# Shaping a nanobody against Paracoccus glyoxalase

An arginine, long and positively charged, projects from a β-strand of our target, glyoxalase from Paracoccus. Around it lie more arginines, several glutamates and patches of nonpolar side chains. The binder is a nanobody, numbered sequentially along its chain rather than by an antibody convention.

Target sequence: MPLRLDHLHIYATDPEASAAGYLQLGARRVREVTTANGLRIVLDLAGLSLFVEQSPDGSTGIDHLAMASDDLDSDLAAVTAEGGSIIIGPREAGPGLRIAFVELADGQRAEVLQRGIV

Starting nanobody: DVQLVESGGGLVQAGGSLRVSCAASGRTSSINTMGWFRQAPGKEREFVAAISLSSGDLYYADSVKGRFTISRDSAKNTVYLQMNSLKPEDTAVYYCAASEYDYEAGVERPSFYNYWGQGTQVTVSS

Computed backbone of the complex, before any changes:
Amino acid sequence: MPLRLDHLHIYATDPEASAAGYLQLGARRVREVTTANGLRIVLDLAGLSLFVEQSPDGSTGIDHLAMASDDLDSDLAAVTAEGGSIIIGPREAGPGLRIAFVELADGQRAEVLQRGIV
Amino acid sequence: DVQLVESGGGLVQAGGSLRVSCAASGRTSSINTMGWFRQAPGKEREFVAAISLSSGDLYYADSVKGRFTISRDSAKNTVYLQMNSLKPEDTAVYYCAASEYDYEAGVERPSFYNYWGQGTQVTVSS
Repeated sequence: MPLRLDHLHIYATDPEASAAGYLQLGARRVREVTTANGLRIVLDLAGLSLFVEQSPDGSTGIDHLAMASDDLDSDLAAVTAEGGSIIIGPREAGPGLRIAFVELADGQRAEVLQRGIV
Repeated sequence: DVQLVESGGGLVQAGGSLRVSCAASGRTSSINTMGWFRQAPGKEREFVAAISLSSGDLYYADSVKGRFTISRDSAKNTVYLQMNSLKPEDTAVYYCAASEYDYEAGVERPSFYNYWGQGTQVTVSS
């Protein structure tokens, strides 16, 4: 099965202003959380969750895509076969949830996760 | 196994304060996150606050930020929720939750938590 989009993690210096932009594109506000770095606004854009979050260091933009996998170990092996590397994990991150962070061959960071593991 | 027991709920006037506690017992060394959720009649359970036991990072629903403070006593495996400036809309059953996992993207979701207390009623009168 091909990987599917799960969520997108976005850093902003002003999460409210950034979220307002995504609302203009049709996103719907789902919830708000204050994190250690400030505000996180969770939006739903056409079924995709957007985490618009206070930047920890002033950086802005997409921090990473997170992709859902039906077979995390196989998908991670495919990433490394294509020249990427595993930065974090694979590790358990919730009931029935395994995650990993990878660096793709061009240096871009992504998260790959598998839900529903018993 | 981990057991969570809440205490400290009650009736309070609007503008008042209340502190609820959650004591964890059992295999508590496996717990990496503890939090509070609440459920008002006819509503879904909603996130209130969480604390990472490994990093100490704190998380708050925006609706309670500045009014509620989560804290812990690591010696007693207890977390507290200090609730100030209470409003009638804070009326709910407050549930303690714990997770074996440390994943900040998940802390506000009920499915992230392995263990739940039975809840303590908080009622804020106008």

That arginine is target R31. At the start, the binder's CDR3 loop pairs with it through E108 and reaches toward target residues 91 to 99, while CDR2 and the adjoining framework lie along target residues 32 to 36.

Every structure and binding effect described here is a computational prediction, not a measurement. Each trial mutates the incumbent, the best design so far, and is compared with it.

## Trial 1: E108Y and Y113K

Together, E108Y and Y113K in CDR3 are expected to reduce affinity greatly. Binder E108 forms salt bridges with target R31 and R40, while Y113 only grazes target P95. The variant has no reliable pose. Removing an acid beside arginines is a plausible cause, though neither mutation is tested alone.

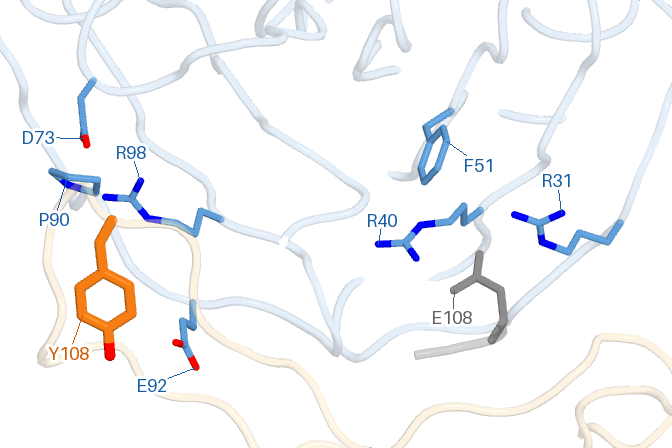
E108Y overlaid on the incumbent's pose near target R31 and R40, with the old side chain gray, the new one orange and target residues blue. Dashes in these pictures mark polar contacts in a single prediction; the description keeps to bonds found in a majority of the models.

## Trial 2: Y59M

Y59M, in CDR2, is expected to reduce affinity sharply. The tyrosine rests against target T35, and with methionine no convincing complex emerges. The starting arrangement may depend on that broad, rigid ring.

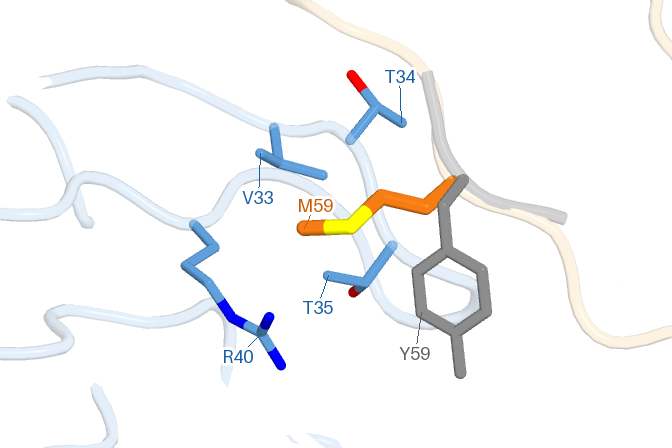
Y59M overlaid on the incumbent's pose beside target V33, T34 and T35.

## Trial 3: Y59L, Y103I and S111N

With Y59L in CDR2 and Y103I and S111N in CDR3, a large reduction in affinity is expected. Binder Y103 lies against target A93, L97 and I99 and hydrogen-bonds to target E111, which isoleucine's side chain cannot do. The ring at 59 also goes, and the placement becomes too uncertain to apportion blame.

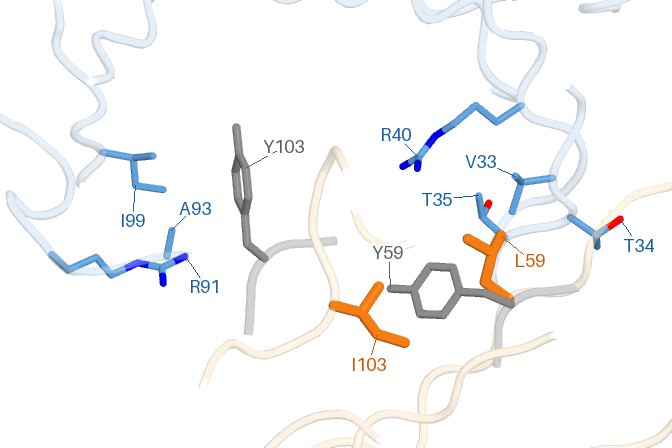
Y103I and Y59L overlaid on the incumbent's pose, with target T35, A93 and I99.

## Trial 4: S111R

S111R in CDR3 is expected to reduce affinity. The serine merely brushes target P95, and the arginine variant lacks a dependable pose. So slight a contact does not explain the result.

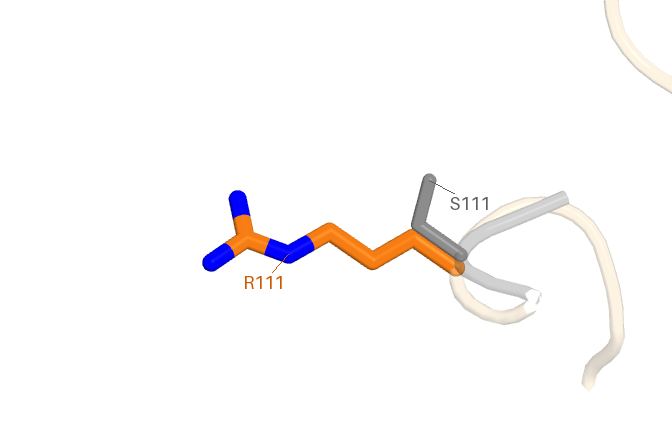
S111R, with no target residue close enough to draw.

## Trial 5: Y101A, A105G and F112Y

The CDR3 mutations Y101A, A105G and F112Y are expected to reduce affinity substantially. Binder Y101 covers target E92 through P95, whereas A105 and F112 hardly reach the target. No clear binding mode remains, perhaps because alanine covers less surface or glycine loosens the loop.

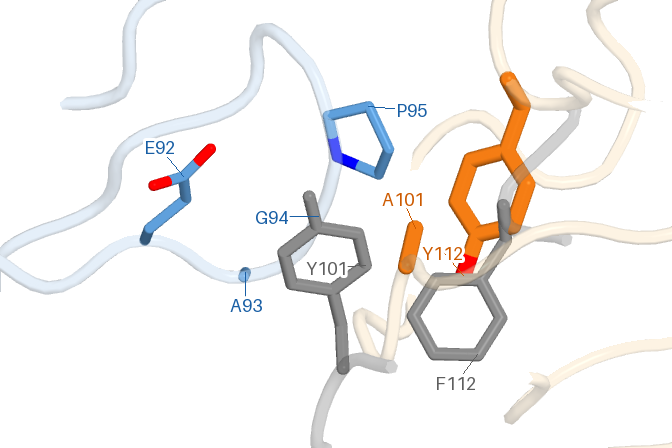
Y101A and F112Y near target E92, A93, G94 and P95.

## Trial 6: A105P and G106E

A105P and G106E, neighbours in CDR3, are expected to enhance affinity greatly, and this variant becomes the incumbent. Proline sits against target H7 and F51, going beyond alanine's faint contacts. Where glycine made no lasting contact, E106 lies on target L97 and forms a salt bridge with target R115. A stiffer loop and a new charge pair could both contribute.

The binder also shifts along the target strand. L58 takes over from Y60 in backbone hydrogen bonding to target T34, and Y59 moves from target T35 to V33.

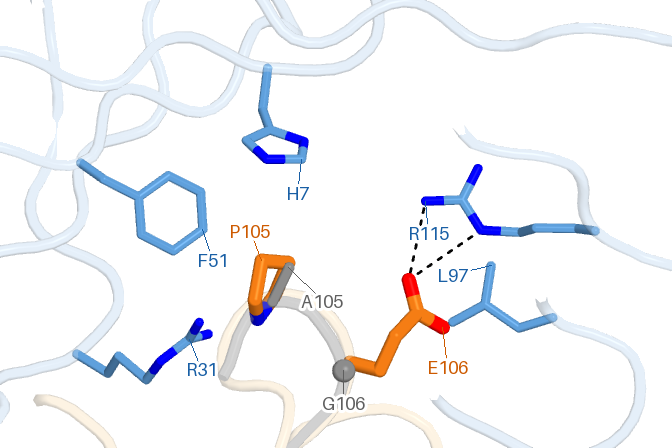
A105P and G106E near target H7, F51, L97 and R115, with the old binder overlaid on the new pose.

## Trial 7: G56L, Y59W and F112Y

Combining G56L and Y59W in CDR2 with F112Y in CDR3 is expected to reduce affinity markedly. Tryptophan keeps target V33 and adds R31, but L56 finds no steady partner and Y112 loosens the contact with target G94. Binder L58 and Y60 lose their backbone hydrogen bonds to target T34 and E32, so the extra bulk may disturb the strand pairing.

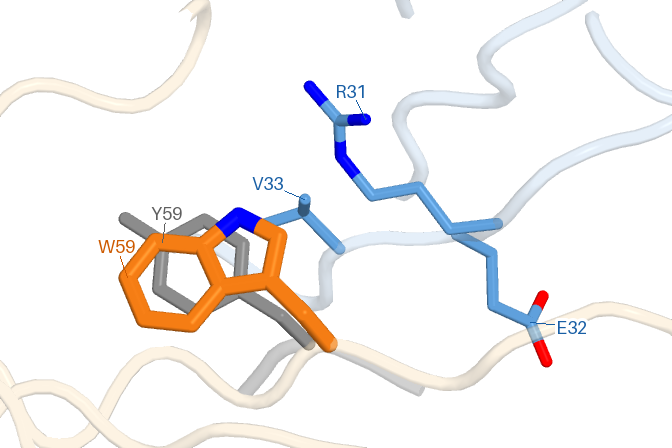
Y59W beside target R31, E32 and V33.

## Trial 8: G56I, Y59F and S111L

For G56I and Y59F in CDR2 plus S111L in CDR3, the expectation is reduced affinity. Phenylalanine meets target V33 as tyrosine does, position 56 still lacks a stable contact, and L111, like serine, skims target P95. These unchanged contacts leave the loss unexplained.

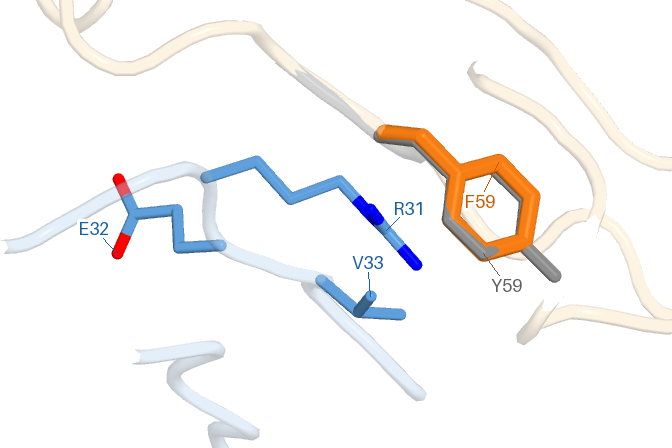
Y59F beside target R31, E32 and V33.

## Trial 9: Y59M, P105A and E108D

Y59M in CDR2, with P105A and E108D in CDR3, is expected to enhance affinity, and all three are carried forward. M59 stays on target V33, and the shorter D108 keeps the salt bridge to target R31. A105 retains target F51, gives up H7 and hydrogen-bonds to R31 through its backbone, while binder E104 loses its hold on R31 and F51.

Y59M alone is costly in trial 2, where position 59 faces target T35. Its new surroundings may suit methionine better.

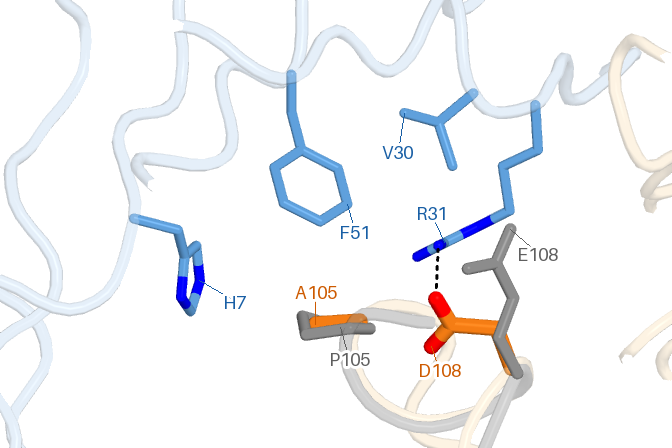
P105A and E108D near target H7, R31 and F51.

## Trial 10: Y101E, Y103F and D108Y

Y101E, Y103F and D108Y, all in CDR3, are expected to reduce affinity steeply, and the pose is left unresolved. Binder Y101 now hydrogen-bonds to target E92, which a glutamate could repel. Phenylalanine lacks the hydroxyl that Y103 offers target E111, and Y108 has no charge for target R31. Any of these could matter.

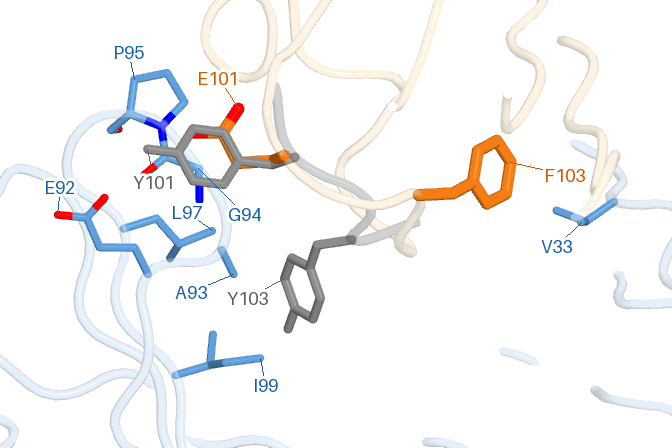
Y101E and Y103F overlaid on the incumbent's pose, with target E92, P95, L97 and I99.

## Trial 11: Y101N, E106D and D108Q

After Y101N, E106D and D108Q in CDR3, affinity is expected to be much reduced. No trustworthy pose is found, so the reasons are inferred: asparagine covers less of target E92 through P95, aspartate may fall short of target R115, and glutamine cannot form a salt bridge with target R31.

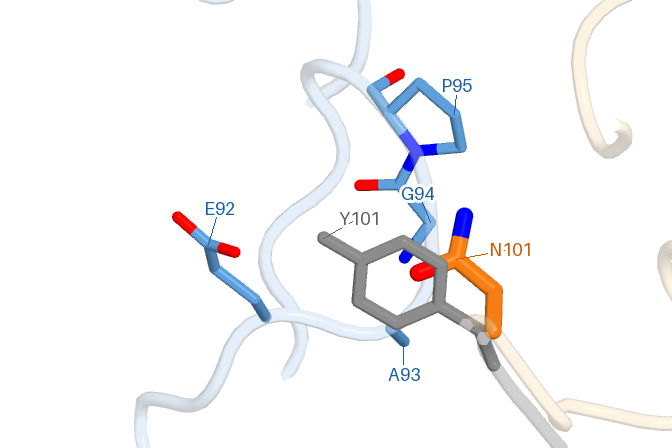
Y101N overlaid on the incumbent's pose beside target E92 through P95.

## Trial 12: S111L

On its own, S111L in CDR3 is expected to reduce affinity greatly. Leucine touches target P95 as lightly as serine does, yet the binder slides toward its starting alignment, with M59 on target T35 and Y60 bonded to target T34. Since arginine also fares poorly here, serine may help shape the loop.

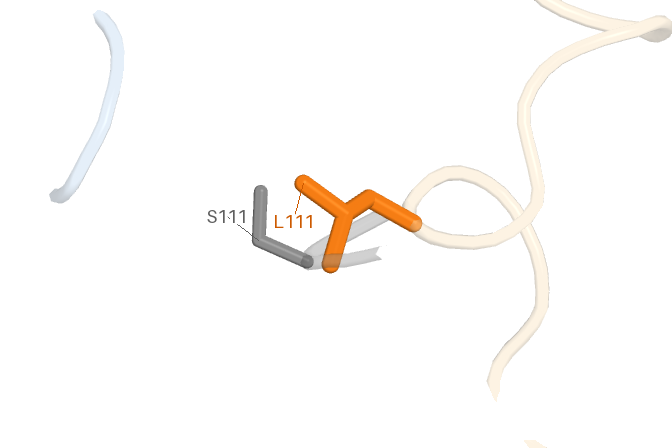
S111L, with no target residue within drawing range.

## Trial 13: Y101L and E106L

The CDR3 pair Y101L and E106L brings a large expected reduction in affinity, with no well-defined complex. Leucine can pack on nonpolar surface, but it replaces neither Y101's hydrogen bond to target E92 nor E106's salt bridge to target R115. Hydrophobicity alone seems insufficient for this pair.

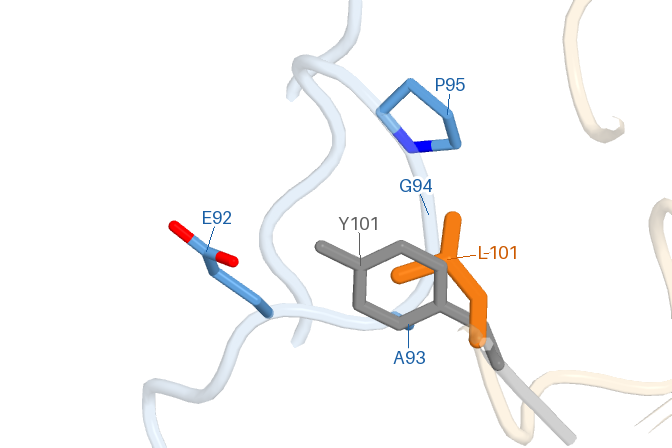
Y101L overlaid on the incumbent's pose beside target E92 through P95.

## Trial 14: E104D, E106Q and D108V

E104D, E106Q and D108V in CDR3 are expected to reduce affinity severely. The original acids pair with target R40, R115 and R31, respectively. Shortening the first and neutralizing the others leaves no credible pose, consistent with a shared role in matching the target's positive charge.

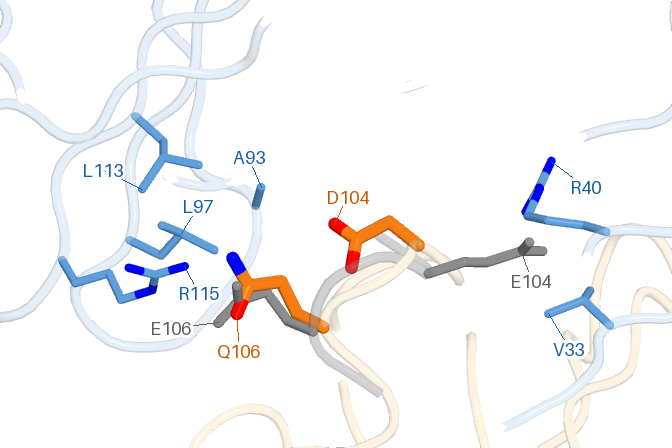
E106Q and E104D overlaid on the incumbent's pose near target R40, L97 and R115.

## Trial 15: A105P

Restoring proline to CDR3 with A105P is expected to enhance affinity, giving a new incumbent. Position 105 keeps target F51 but loses its backbone hydrogen bond to target R31. In exchange, binder E104 regains a backbone hydrogen bond and salt bridge to R31, along with packing on F51. Proline's constrained backbone probably helps position its neighbour.

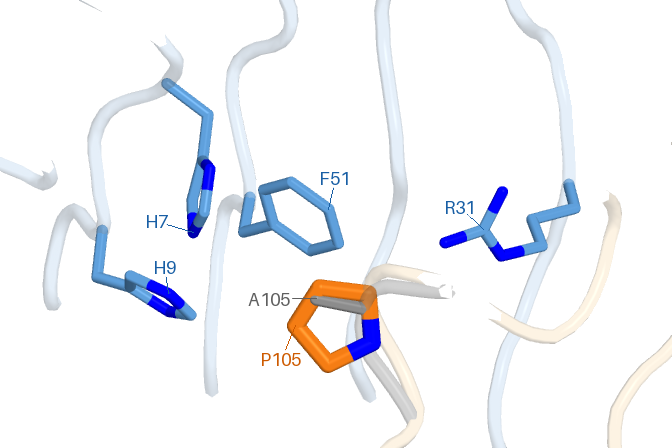
A105P among target H7, H9, R31 and F51.

## Trial 16: P105L

P105L in CDR3 is expected to reduce affinity by a wide margin. Leucine keeps target F51, adds H9 and bonds to R31 through its backbone, but binder E104 loses target R31 and V33. Alanine also leaves E104 without R31 and is better tolerated, so leucine's bulk may carry a further cost.

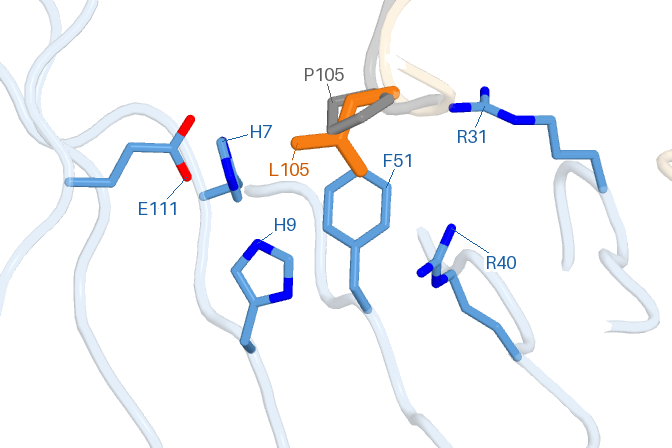
P105L among target H7, H9, R31 and F51.

## Trial 17: E104D and P105Y

With E104D and P105Y in CDR3, reduced affinity is expected. Tyrosine reaches beyond target F51 to H9 and hydrogen-bonds to target R40 and E53. D104, however, only brushes target V33 and R40, losing glutamate's salt bridges to R31 and R40. The new contacts apparently do not compensate.

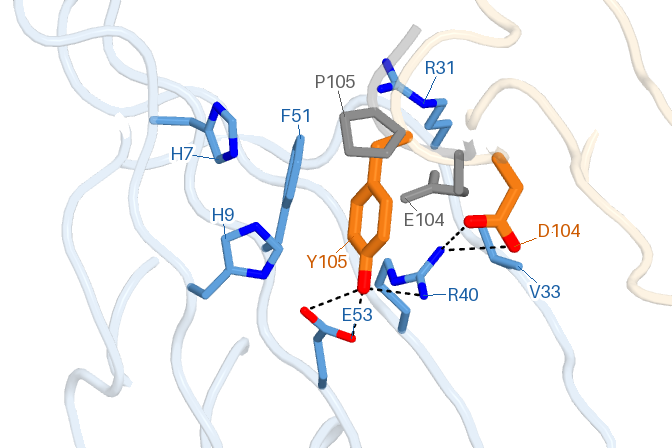
P105Y and E104D near target H9, R31, R40, F51 and E53.

## Trial 18: Y103H and V107E

Y103H and V107E in CDR3 are expected to reduce affinity drastically. Histidine keeps target A93 but loses L97, I99 and the hydrogen bond to target E111. Valine lies against target R31, whereas E107 only grazes R40, so an added acid is no guarantee of a salt bridge. The binder also shifts, breaking the backbone bonds of L58 and Y60 to target T34 and E32.

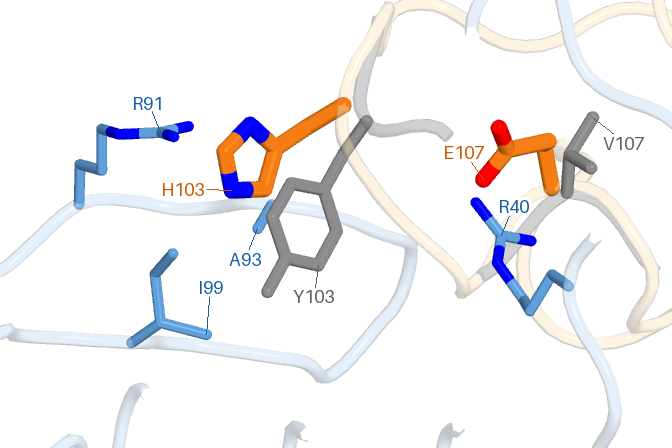
Y103H and V107E near target R40, A93 and I99, with the old binder overlaid on the new pose.

## What this target wants from a binder

The best design comes from trial 15. It carries Y59M, A105P, G106E and E108D, and its expected affinity is greatly enhanced over the start, with a confidently modelled interface.

Final nanobody: DVQLVESGGGLVQAGGSLRVSCAASGRTSSINTMGWFRQAPGKEREFVAAISLSSGDLMYADSVKGRFTISRDSAKNTVYLQMNSLKPEDTAVYYCAASEYDYEPEVDRPSFYNYWGQGTQVTVSS

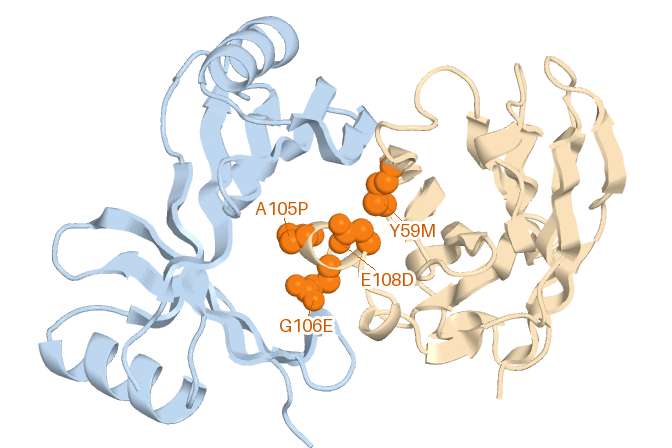
The whole final complex, with the target pale blue, the binder pale orange and side chains that differ from the start as orange spheres.

The predictions favor well-placed CDR3 acids: binder E104 for target R31 and R40, E106 for R115, and D108 for R31. Between them, they favor proline at 105 against target F51 and a nonpolar V107 along R31. Binder Y101 supplies a ring and hydroxyl for target E92 through P95, and Y103 does the same for target A93, L97, I99 and E111. Apart from proline, these preferences rest on contacts and combined mutations.

Along the target strand, the favored arrangement pairs the backbones of binder L58, Y60 and D62 with target T34, E32 and V30, with M59 resting on V33. The predictions argue against losing the CDR3 tyrosines, neutralizing its acids, adding bulk at binder 105 or 111, and gaining side-chain contacts at the expense of this backbone pairing.